# Changing a minibinder against a DUF669 protein

The surface this binder covers is a patch of strands and loops, where an exposed phenylalanine and valine lie among arginines, acidic residues and a glutamine. It belongs to a DUF669 domain-containing protein from a Candidatus Pacearchaeota archaeon.

Target sequence: MAEELSSIVEFSVNLKDQEPPEPLPAGKYTGVIRNAEVRESQRGTMYCAVSFHIGADQYPADYKDGSDDGTTIIYRRVGLEDNPQARYGTKRFMEAIGTPLAKKFDVSEWVGLEAALEVGHDTFEGVTRAVVDRVHPA

The 70-residue starting binder: QFASFSREVERRFRAIERRAMRRLAGSARRQRELEALLERARAKYPKRDDMDEDEFMAILEMIADRFIRQ

Every structure and effect described here comes from computational prediction, not measurement. Each mutant is made from, and compared with, the current lead, the best design so far.

## I59L

Q: Can leucine replace isoleucine in the binder's third helix?

A: I59L is predicted to bind worse. I59 rests against target F124, V127 and R129, whereas the mutant cannot be placed reliably. Both side chains are hydrophobic, so shape may matter.

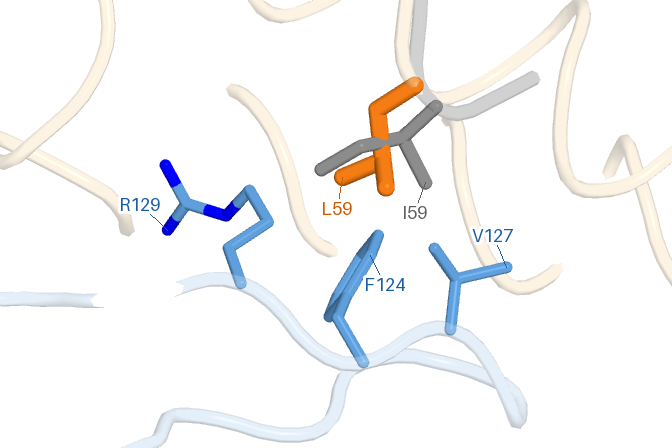
I59L, with the old side chain gray, the new one orange, and target F124, V127 and R129 blue. Each close-up shows one of several predicted models, with close polar atoms joined by dashes; the text follows the consensus of the predictions, so the two can differ.

## P46L

Q: What does replacing a proline late in helix 2 do?

A: With P46L, the modelled interaction gets stronger, making this the current lead. Proline has no consistent contact, and leucine only grazes target Q42. Nearby, binder K47, D49 and D52 gain hydrogen bonds to target R43, R76 and Y47, respectively, although two salt bridges to R76 disappear. Removing the rigid proline may let the backbone settle differently.

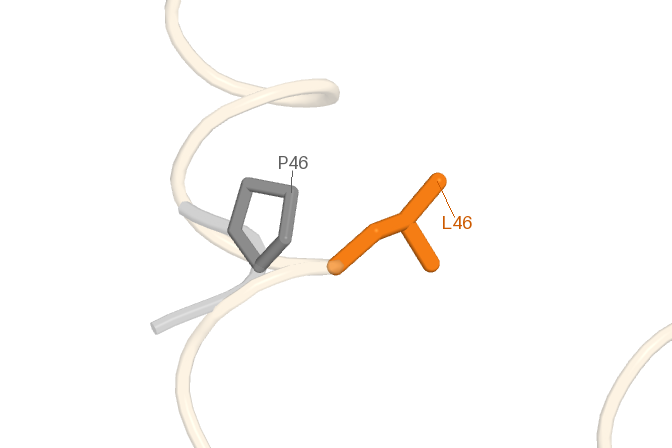
P46L, with no target residue near enough to draw.

## F2E/E55Q

Q: What if position 2 gains a negative charge and helix 3 loses one?

A: F2E/E55Q underperforms in silico. Neither residue at position 2 holds a contact. E55 lies against target I74 and pairs with R129, while glutamine merely brushes target R129 and V131. The lost salt bridge is a plausible cause, though not isolated.

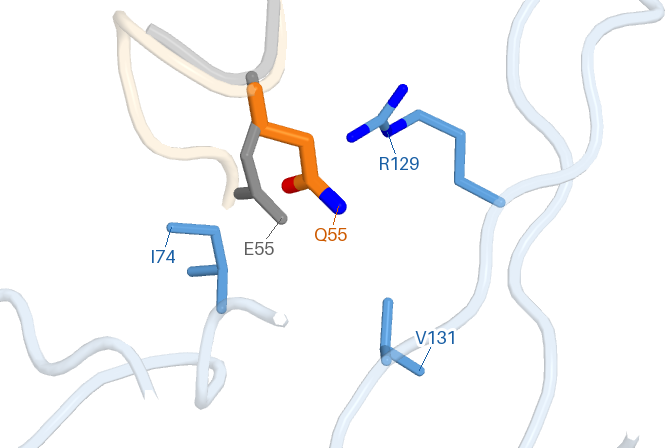
E55Q beside target I74, R129 and V131.

## M51E

Q: Does glutamate suit the loop between helices 2 and 3?

A: Predicted binding is far weaker with M51E. Methionine leans on target F124, and the mutant finds no dependable binding position. A charged group is probably a poor partner for that aromatic ring.

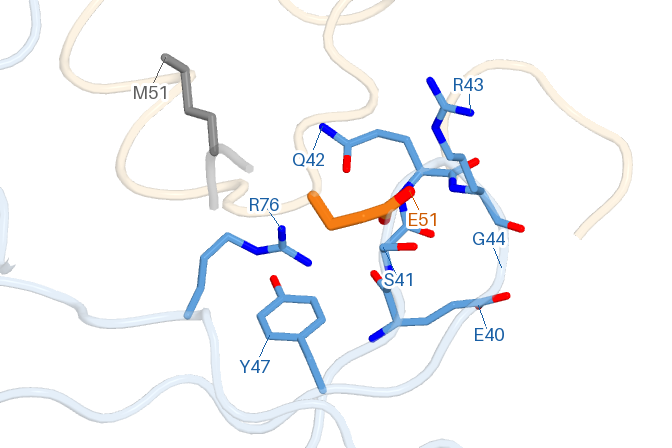
M51E laid onto the earlier pose, near target Q42, R43, Y47 and R76.

## F56A

Q: How does trimming a ring from helix 3 play out?

A: F56A is expected to reduce affinity greatly. F56 also meets target F124, and with alanine the model gives no convincing complex. A methyl group likely cannot fill the space.

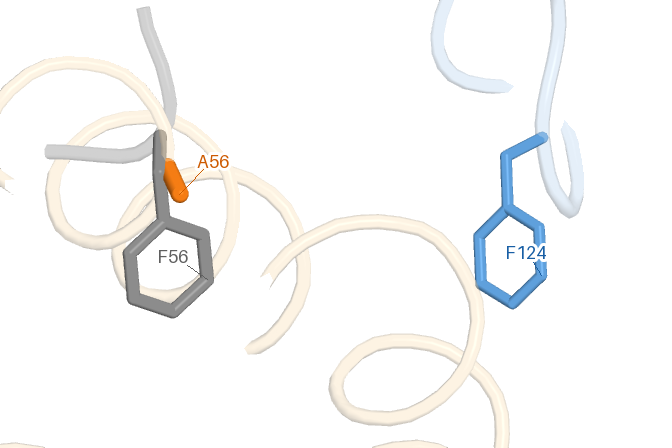
F56A next to target F124.

## R48K/R66E

Q: What happens when two binder arginines are replaced?

A: R48K/R66E weakens the modelled interaction. In the loop, R48 forms a salt bridge with target D122 and touches F124; lysine keeps neither contact despite its charge. In helix 3, position 66 trades a hydrogen bond to the target's G126 backbone for contact with V127. Binder K44 also loses its salt bridge to target E125. Either change could be responsible.

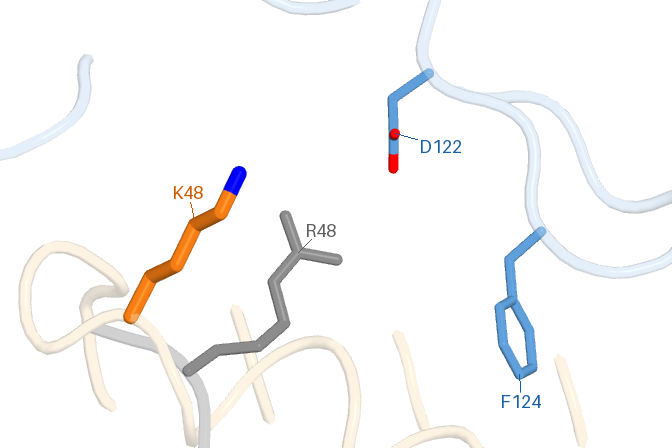
R48K with target D122 and F124.

## F2I/L46T

Q: How do two beta-branched side chains fare?

A: F2I/L46T is predicted to bind worse. F2 has no regular partner and L46 only skims target Q42, yet the mutant's placement becomes uncertain. Direct contacts do not explain this.

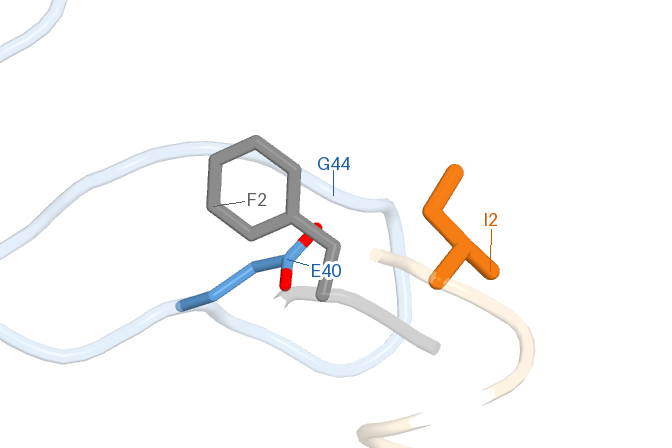
F2I laid onto the earlier pose, with target E40 and G44.

## Y45F/K47A

Q: What if the end of helix 2 sheds a hydroxyl and a charge?

A: Y45F/K47A outperforms in silico and becomes the current lead. Position 45 still meets target Q42, and position 47 keeps its backbone hydrogen bond to target R43. Binder S6 and L46 gain contacts with Q42, and I63 reaches target E125. Removing lysine near R43 might ease repulsion, but neither change is tested alone.

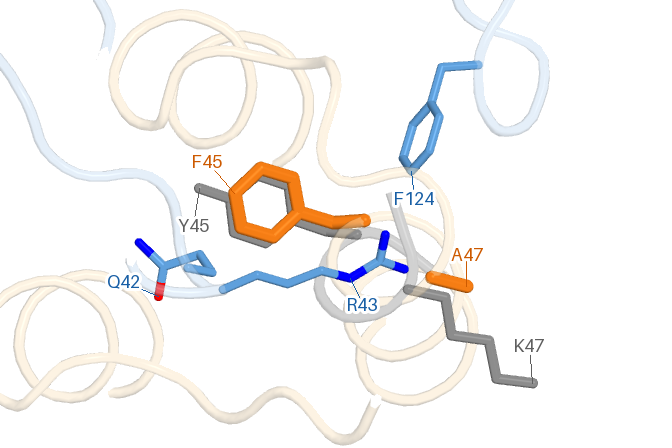
Y45F/K47A with target Q42, R43 and F124.

## F5Y/A47V

Q: What comes of enlarging positions 5 and 47?

A: The modelled interaction gets much weaker with F5Y/A47V. Tyrosine, in the binder's opening loop, turns a faint touch on target Q42 into packing and a hydrogen bond, and valine keeps the backbone bond to target R43. However, binder S6 and L46 lose hydrogen bonds to those residues, and D49 loses its salt bridge to target R76. These losses may outweigh the gain.

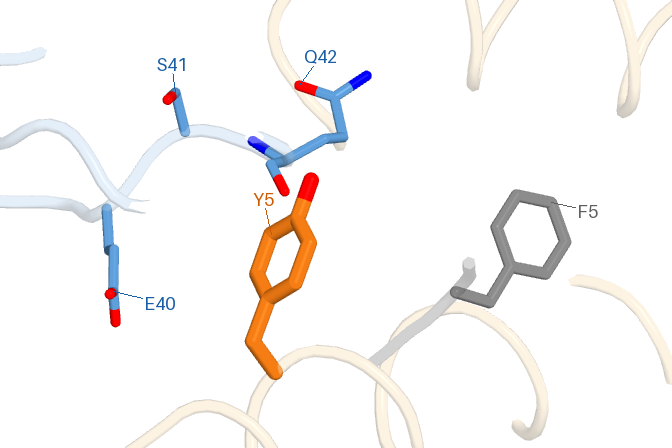
F5Y, with the old binder laid onto the new pose, near target E40, S41 and Q42.

## F45K/R48A

Q: Can a positive charge move from position 48 to 45?

A: F45K/R48A underperforms badly in silico. K45 hydrogen-bonds to target Q42 where the ring once rested, while A48 gives up target D122 and F124 and scarcely reaches R43. Losing arginine's contacts probably contributes.

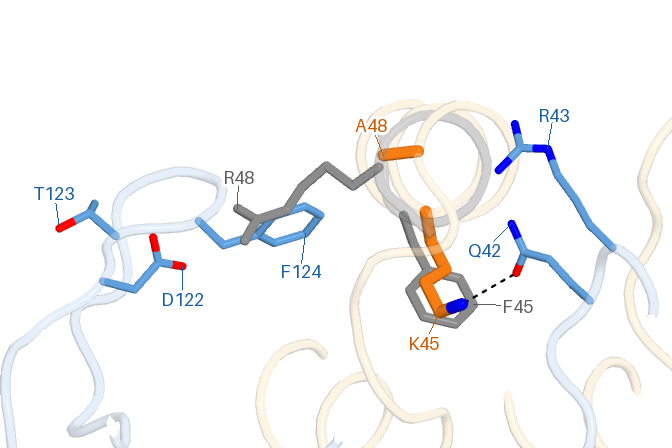
F45K/R48A among target Q42, R43, D122 and F124.

## L37K

Q: Does a lysine in helix 2 make a difference?

A: L37K leaves predicted binding about the same and is not kept. Leucine just brushes target E125, and lysine forms no lasting pair with it. Nearby opposite charges do not guarantee a salt bridge.

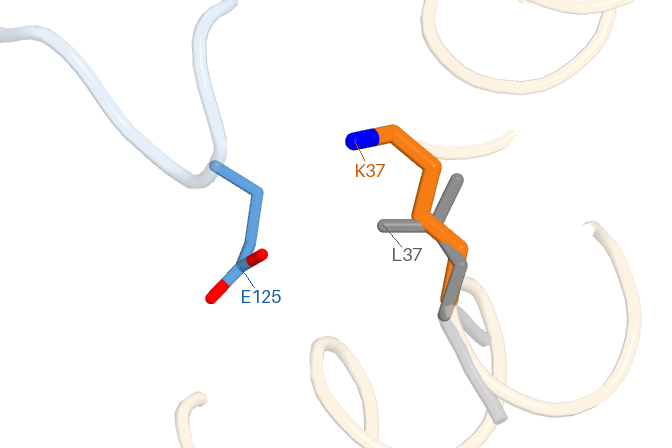
L37K near target E125.

## F5M/R69V

Q: What about a change near each end of the binder?

A: F5M/R69V is expected to reduce affinity. Position 5 stays in marginal contact with target Q42, but valine loses R69's packing and salt bridge with target E19. That loss seems the likelier cause.

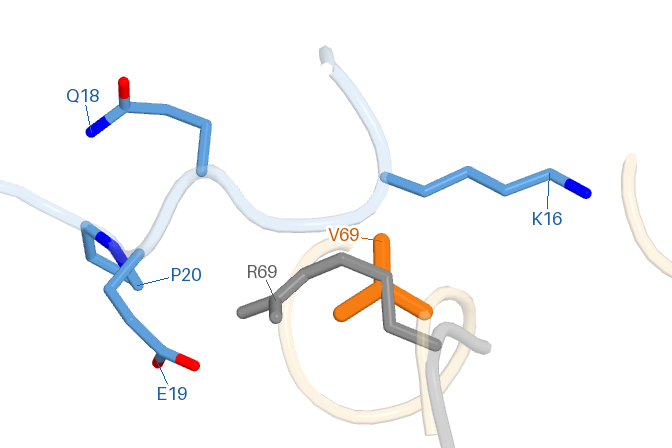
R69V with target K16, Q18, E19 and P20.

## F2E/M62I

Q: How does F2E fare alongside isoleucine in helix 3?

A: Predicted binding is stronger with F2E/M62I, now the current lead. E2 makes no stable contact, and I62 covers target P20 and V127 as methionine does. Elsewhere, binder D50 gains a salt bridge to target R77, and binder A41 meets target E125. The less flexible isoleucine may fit better, but the credit cannot be assigned.

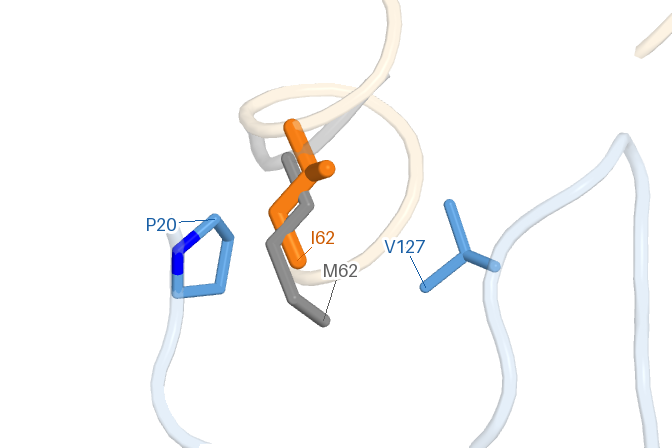
M62I against target P20 and V127.

## S4R/I63L

Q: What do arginine in the opening loop and leucine in helix 3 bring?

A: S4R/I63L performs about equally in silico, so the current lead stays. R4 makes a backbone hydrogen bond to target Q42, which serine only grazes, and L63 touches target V127 as well as E125. Binder A41 loses E125. Added contacts need not improve a prediction.

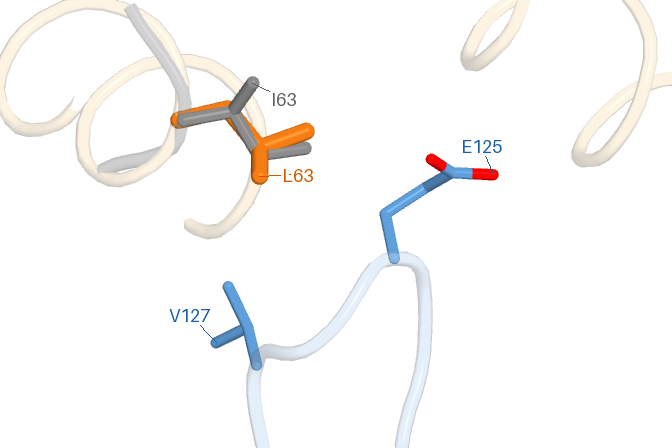
I63L beside target E125 and V127.

## A41L/R48L

Q: Can leucine serve at positions 41 and 48?

A: A41L/R48L is predicted to bind far worse. Position 41 still touches target E125, but L48 cannot pair with target D122 and hardly reaches F124. Every replacement of R48 accompanies a decline, suggesting that arginine matters, though each comes with a second change.

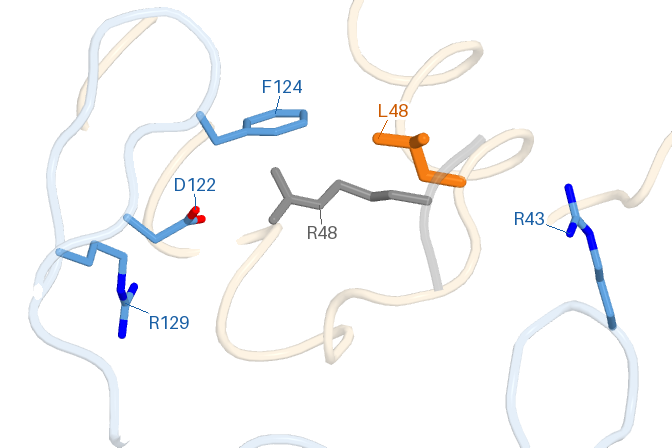
R48L with target R43, D122, F124 and R129.

## F45L/I59L

Q: And leucine at positions 45 and 59?

A: F45L/I59L makes the modelled interaction far weaker. F45 lies on target Q42 and I59 on target F124 and V127, while the mutant has no trustworthy pose. This agrees with I59L alone, although losing the ring may add to the cost.

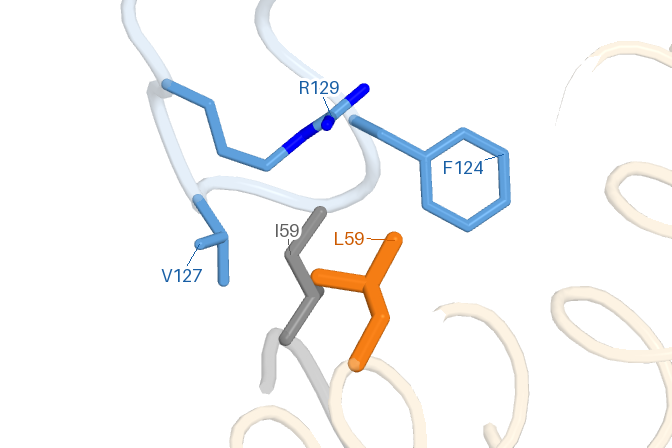
I59L with target F124, V127 and R129.

## What this target wants

The best design carries F2E/Y45F/P46L/K47A/M62I and is predicted to bind far better than the start, with a confidently modelled interface.

Final sequence: QEASFSREVERRFRAIERRAMRRLAGSARRQRELEALLERARAKFLARDDMDEDEFMAILEIIADRFIRQ

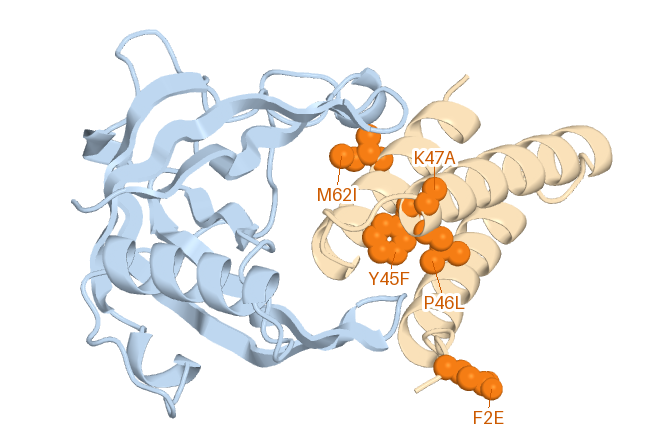
The final complex, with the target pale blue, the binder pale orange and changed side chains as orange spheres.

The predictions favor a hydrophobic center: binder M51, F56 and I59 around target F124, with I59 and I62 on target V127. Around it they favor matched charges. Binder K44 pairs with target E125, R48 with target D122, and R66 and R69 with target E19. The acidic binder residues D49, D50, D52, D54 and E55 face the target's arginines.

Beside target Q42 and R43, the preferred binder stretch is F45, L46 and A47: nonpolar side chains on a proline-free backbone that supplies hydrogen bonds.

The predictions argue against glutamate at 51, alanine at 56 and leucine at 59. Less certainly, because the changes come in pairs, they discourage replacing R48, removing the salt bridges of E55 or R69, and enlarging positions 5 and 47 together.